Scientist: The target is an esterase from Corynebacterium.

Target sequence: MFSRPLIRTATAAGLAAISLIAGGCAEGGSAMRPSTTTMPQQPVDSVREVEPWADPGVEQRQITSAGMKREFLLSVPKGAHQRERLPLILAFHGYKEDARQLRQHSQLEKADAVVAFLDGVDNAWAPAPYATSTGEQDLAFVDDVVAQLEGEFSIDTARVFAAGFSNGGGFAAFVGCQRPQEFTGVATVSGAFYQRVSEGCSQIPMKHIDFHGTADPVISYDGGERHETVYDSTHAMLEEAAVRNHCARKEEARLSDSVVEARWDDCDAALAHYRIDGGPHVWPGGTADTSGLVSNGFATRTLLDFFGVGIS

Starting minibinder: SIISKLHPMLDEDEMKQVLKEAGGMDLKEGDAFIKKLLAKSPAEQKQILSKYPPKAQSLFQQMLARAEEMRR

Predicted structure:
Amino acid sequence: MFSRPLIRTATAAGLAAISLIAGGCAEGGSAMRPSTTTMPQQPVDSVREVEPWADPGVEQRQITSAGMKREFLLSVPKGAHQRERLPLILAFHGYKEDARQLRQHSQLEKADAVVAFLDGVDNAWAPAPYATSTGEQDLAFVDDVVAQLEGEFSIDTARVFAAGFSNGGGFAAFVGCQRPQEFTGVATVSGAFYQRVSEGCSQIPMKHIDFHGTADPVISYDGGERHETVYDSTHAMLEEAAVRNHCARKEEARLSDSVVEARWDDCDAALAHYRIDGGPHVWPGGTADTSGLVSNGFATRTLLDFFGVGIS
Amino acid sequence: SIISKLHPMLDEDEMKQVLKEAGGMDLKEGDAFIKKLLAKSPAEQKQILSKYPPKAQSLFQQMLARAEEMRR
């Protein structure tokens, strides 16, 4: 329904800022790199990865965005350059974490999709109270990564998603608020919904899946205050999402001793929530989840199914 | 302190708040408590933690998991 119309031709044009760069250098060759023998450009930025050790199956990337060097990890499914209409997922880590930790904890690289794990400035995302970047800078980074990957792979523009944990969960919601023409759904995992996350939020419906544990001592299920800044309860955030999506009744189903699923009827874009009773501050079922309350891979499998993305 | 290594996502002021709210402990008490837990088997850890509120259990279980990860 909310396909990405021509609209964002301007956006693409903005991204011509390409940054050549990298483009070039980035290898001018897109994901490839050295194949671009005719590009004399920004050698330093495109020449080498900052971190030589990478997990098998992911590639470190560096771009210049909004005048800053930014980094992300890229995972692609088998045969990605020969496939059409691939889904795209951008993933955002929590405060004081990084892209490698999110990949490890979430295992989102197992998606049958192009997956980019983005690094925040000083390990954080605006508009959280501790962020040192601005919302505009972090959104420009998102825009530039999407543009690069859409130029390199055949991306299904009806399946472009944002997912995040904690601070990054709030940022995923912020992306859904500020980029409704680019993103078709968001996944928020133990999200920190500081008040500015929803300021000026678009009213265009946004597919949204949320996970949160009721024993989370860091970001309370019932809301709270950190860094002298109030953040919304899970309930308040979901009420706003249901209004945005024009949903009717909420329907709840207990899926296990620990998990209650909430879904809303008759939405213009689907809304779902998974409450984990007794759940800690983790990616549920991720590699850091030692609670035993959900099966391995629970949140990742569930959000990928919600987005219509397979596991490869 | 060992707590700051085992839960780096919280700064000292945040950890003070969380320890007090979740377990009624200050930083020194929390540090001593996690050291005590680290000397116990997983079964004993669960038994000791079961006497505390759910948020305290989840907080210290995350620290124990991090400690196990760091031993590798």

Every structure, gain, loss and unchanged result here is computed rather than measured.

What does E to Q at binder position 14 do?

Colleague: It is predicted to impair binding. E14, in helix 2, forms a salt bridge with target R226 and both hydrogen-bonds to and rests against target H227. Glutamine leaves no reliable pose, which suggests the negative charge matters.

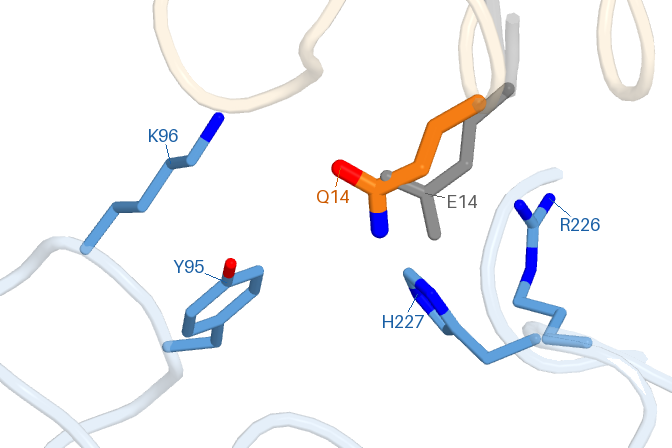
E to Q at position 14 near target R226 and H227, with the old side chain gray, the new one orange and target residues blue. The close-ups each come from a single predicted structure, whose polar contacts are dashed; some don't hold up in repeat predictions, and the text doesn't count them.

Scientist: And E to W at position 69?

Colleague: That candidate is a poorer predicted binder. E69, in helix 5, only grazes target Q104, and with tryptophan the binder's placement is uncertain. So faint a contact hardly explains the loss.

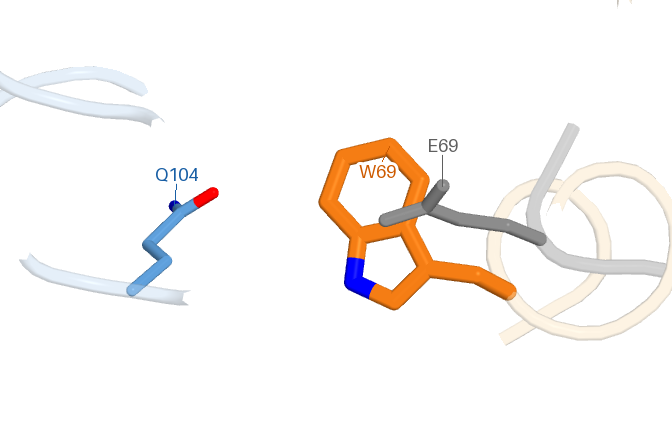
E to W at position 69, beside target Q104.

Scientist: What about S to Y at position 58?

Colleague: It is predicted to be very harmful. S58, in helix 5, hydrogen-bonds to the backbone of target A215 and sits against target P280. Tyrosine gives no dependable pose, perhaps because its ring cannot fit between those loops.

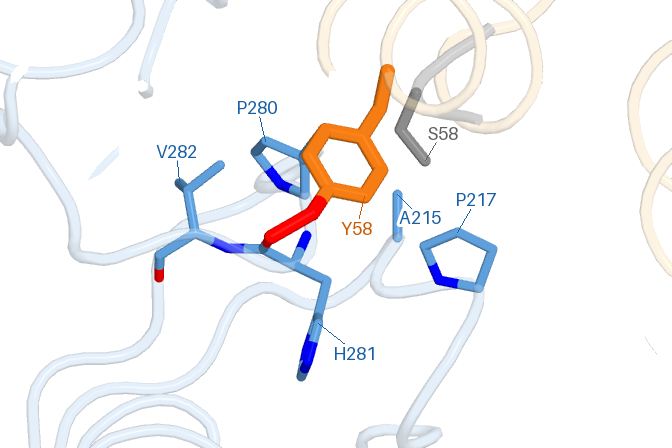
S to Y at position 58, with target A215, P217 and P280.

Scientist: How does D to S at position 11 fare?

Colleague: It is predicted to destabilize the complex severely. D11, in a binder loop, only brushes target K96 and H227, yet serine leaves the docking unresolved. Aspartate may shape the loop or complement the nearby positive charge.

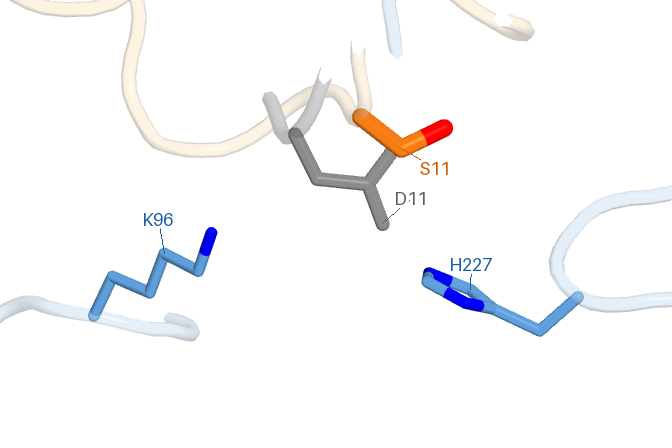
D to S at position 11, near target K96 and H227.

Scientist: And P to Y at position 8?

Colleague: This is predicted to be harmless, without a real gain. The loop proline scarcely reaches target K96, whereas tyrosine lies against it, makes a backbone hydrogen bond with it and hydrogen-bonds to target E97. Binder S58 also picks up target P217, but binder E14 loses its hold on target H227, possibly cancelling those gains. The starting design remains the reference.

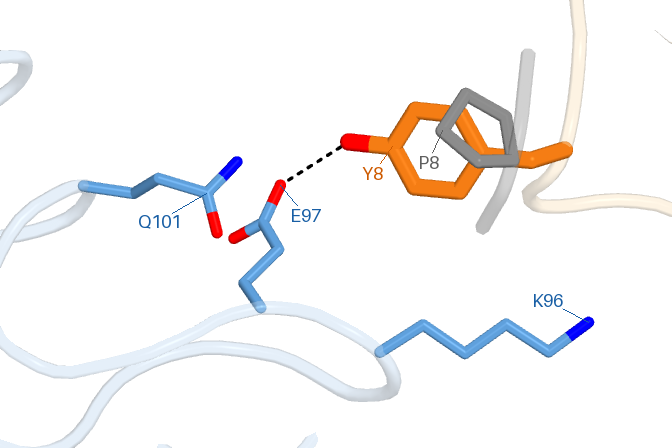
P to Y at position 8, with target K96 and E97.

Scientist: What happens with S to I at position 58?

Colleague: It is predicted to impair binding greatly. No trustworthy pose remains. Isoleucine has no hydroxyl to offer the backbone of target A215 and, like tyrosine, may crowd target P280.

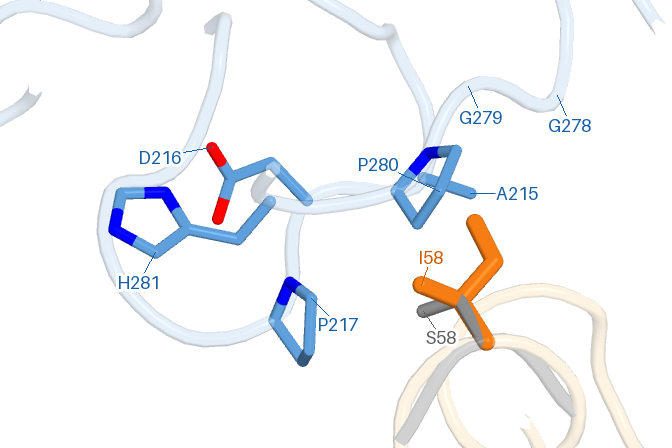
S to I at position 58, overlaid on the reference pose near target A215 and P280.

Scientist: Take M to V at position 9 with R to L at position 66.

Colleague: Together they make a far poorer predicted binder. In the reference, loop residue M9 leans on target H281, while R66 in helix 5 just reaches target Q101. The candidate has no settled placement, and neither mutation can be blamed alone.

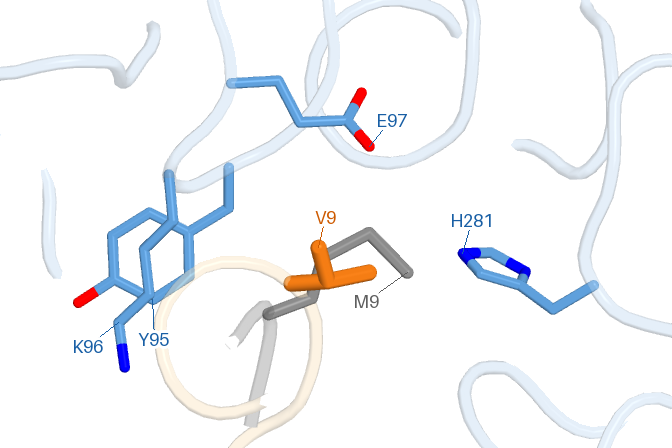
M to V at position 9, overlaid on the reference pose near target E97 and H281.

Scientist: What of D to Y at position 11?

Colleague: It is predicted to be highly harmful. The light contacts with target K96 and H227 give way to an uncertain pose. Since both small and large neutral replacements fare badly, losing aspartate's charge or geometry is the likely cause.

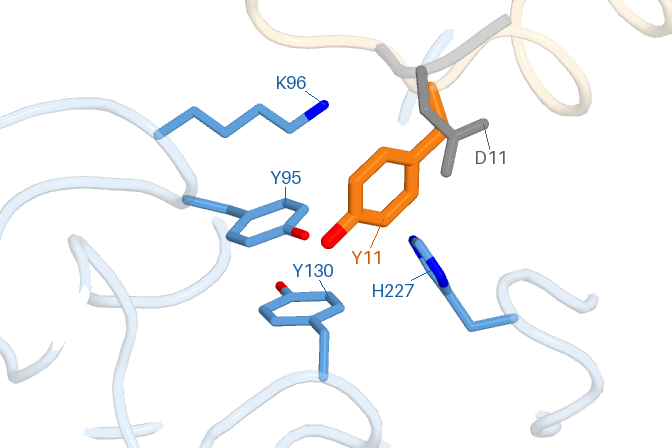
D to Y at position 11, overlaid on the reference pose near target K96 and H227.

Scientist: And I to V at position 3?

Colleague: That is predicted to improve binding, and the candidate becomes the reference. Neither side chain, in helix 1, touches the target consistently. Elsewhere, binder E14 gains a salt bridge with target K96, and binder Q17 a hydrogen bond to the backbone of target E225. The smaller side chain may let the helices settle differently.

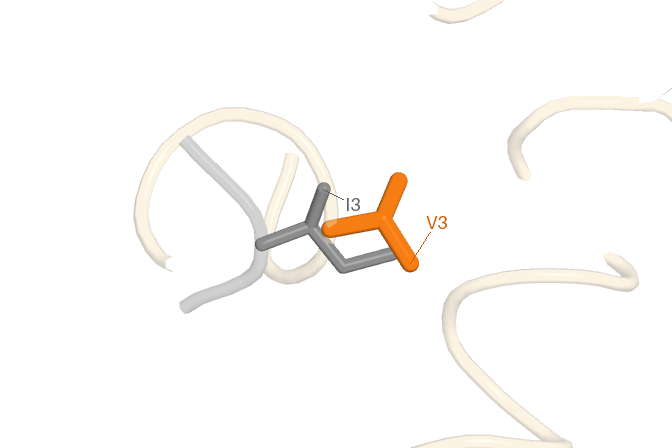
I to V at position 3, with no target residue close enough to draw.

Scientist: What does M to E at position 9 do?

Colleague: It is predicted to destabilize the complex. M9 now rests on target E97 and H281. Glutamate instead meets target Y95 and forms a salt bridge and a backbone hydrogen bond with target R226, in a different pose. Those contacts apparently cannot make up for the original arrangement.

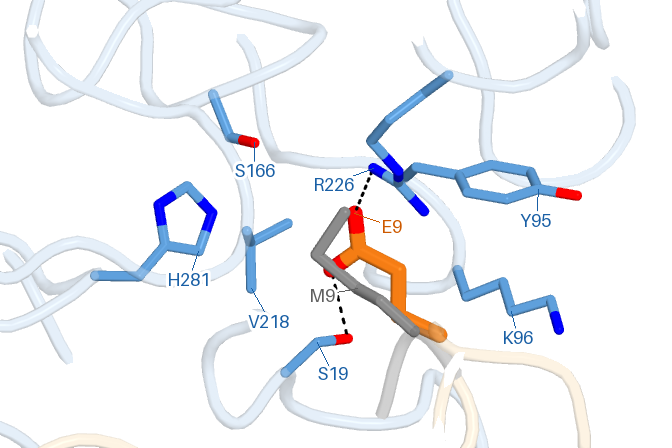
M to E at position 9, with the old binder overlaid on the new pose near target Y95 and R226.

Scientist: How about E to K at position 14 plus S to T at position 58?

Colleague: The pair is predicted to impair binding sharply. E14 pairs with target K96 and H227, and S58 with target A215 and P280, but the candidate finds no convincing pose. Lysine may repel the basic patch and threonine may crowd the loops, though their effects cannot be separated.

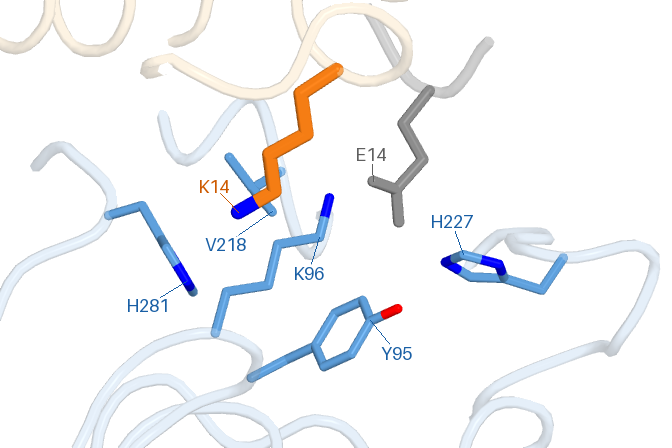
E to K at position 14, overlaid on the reference pose near target K96 and H227.

Scientist: And E to D at position 14?

Colleague: This is a better predicted binder and the new reference. Aspartate keeps the hydrogen bond to target H227, no longer presses against it, and switches the salt bridge from target K96 to R226. The shorter side chain may position the same charge better.

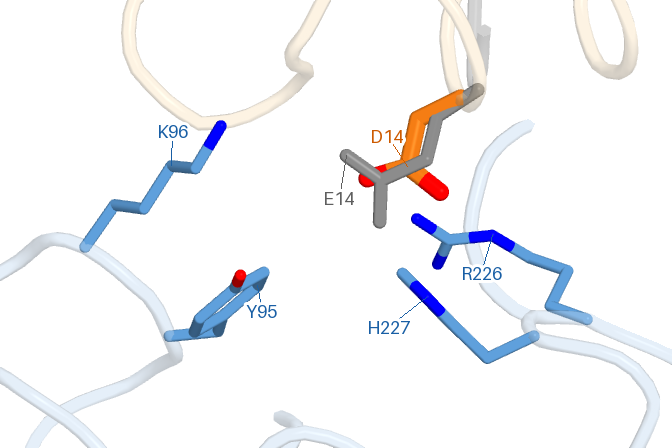
E to D at position 14, with target K96, R226 and H227.

Scientist: What about D to F at position 14?

Colleague: It is predicted to be severely harmful. Phenylalanine can supply neither the salt bridge to target R226 nor the side-chain hydrogen bond to H227, and the docking becomes uncertain. This patch seems to favor an acid over a nonpolar ring.

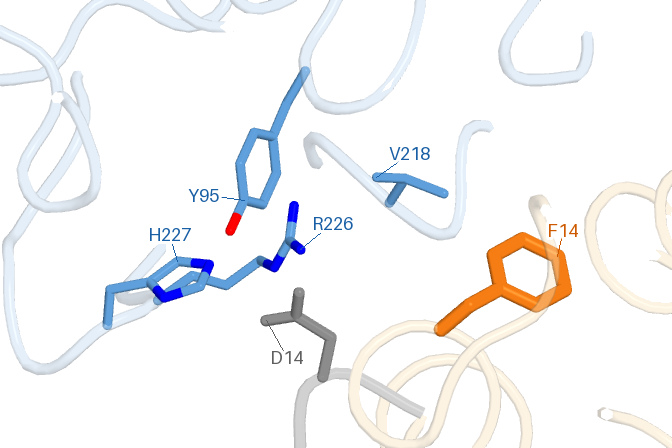
D to F at position 14, overlaid on the reference pose near target R226 and H227.

Scientist: Take S to N at position 4 with K to R at position 20.

Colleague: They are predicted to stabilize the complex, and both join the reference. Neither position, in helices 1 and 2 respectively, has a lasting target contact before or after. However, binder D14 now nestles against target R226 and H227, and binder A65 against target T290. The benefit looks indirect and cannot be assigned to either mutation.

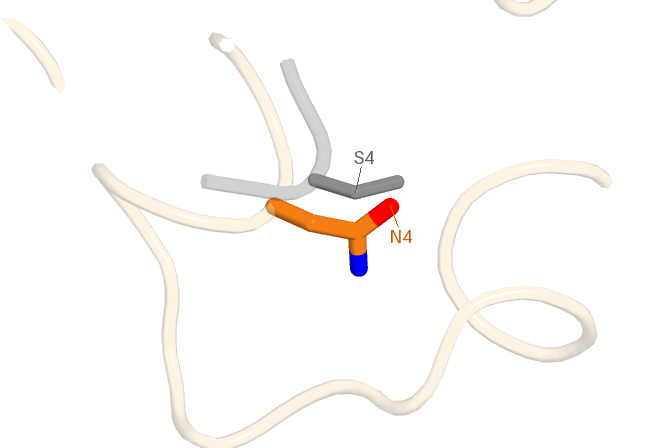
S to N at position 4, with no target residue close enough to draw.

Scientist: What does D to E at position 14 do in this setting?

Colleague: It makes a poorer predicted binder. Both acids touch and hydrogen-bond to target H227, but glutamate lies against target Y95 instead of R226. With charge unchanged, reach is probably the difference.

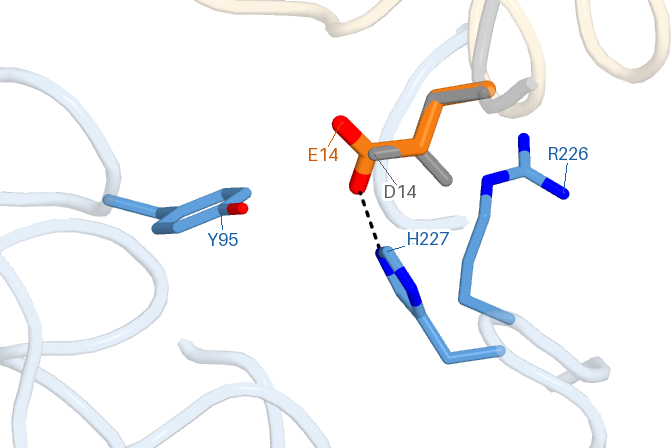
D to E at position 14, with target Y95, R226 and H227.

Scientist: And L to Y at position 10 with E to D at position 21?

Colleague: They are predicted to destabilize the complex greatly. Loop position 10 still contacts target V218, but position 21, in helix 2, loses its salt bridge with target R226. The pose shifts, and binder D14 stops resting on target R226 and H227. Tyrosine's bulk, aspartate's shorter reach or both could be responsible.

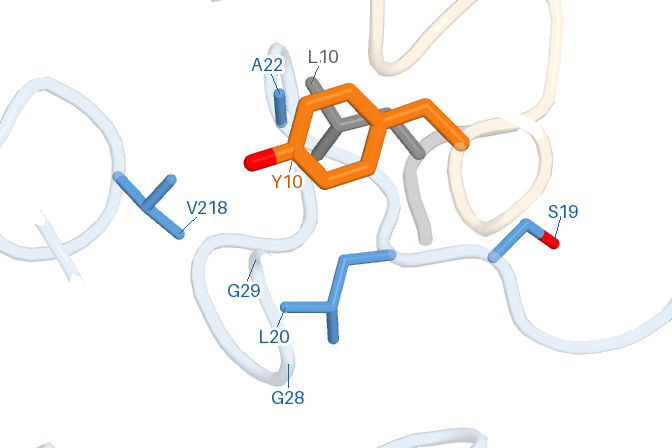
L to Y at position 10, with the old binder overlaid on the new pose near target V218.

Scientist: Which design is best overall?

Colleague: The one carrying I to V at position 3, S to N at position 4, E to D at position 14 and K to R at position 20. It is a far better predicted binder than the start, with a confidently modelled interface.

Final sequence: SIVNKLHPMLDEDDMKQVLREAGGMDLKEGDAFIKKLLAKSPAEQKQILSKYPPKAQSLFQQMLARAEEMRR

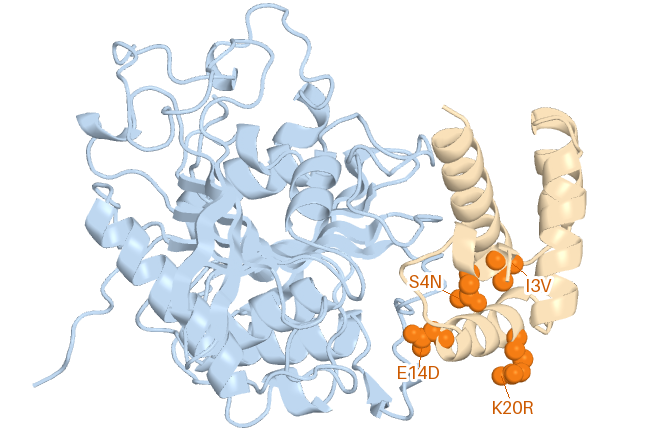
The final complex, with the target pale blue, the binder pale orange and side chains that differ from the start as orange spheres.

Scientist: What does this target want from a binder?

Colleague: The predictions favor an acid at binder position 14, preferably aspartate, facing target R226 and H227. Along helix 2, polar Q17 and acidic E21 also engage target R226, while V18 meets target P217. In the binder loop, they favor keeping D11, with nonpolar M9 and L10 against target E97 and V218.

In helix 5, they favor small, hydrogen-bonding S58 beside target A215 and P280. Binder K55 and Q62 hydrogen-bond to target S220 and the H281 backbone, and nonpolar L59 and A65 cover target P217 and T290, though no mutation tests these positions.

Conservative mutations outside the contact surface can help. The predictions argue against bulk at position 58, removing the acid at 11 or 14, and gaining contacts at the cost of the established pose.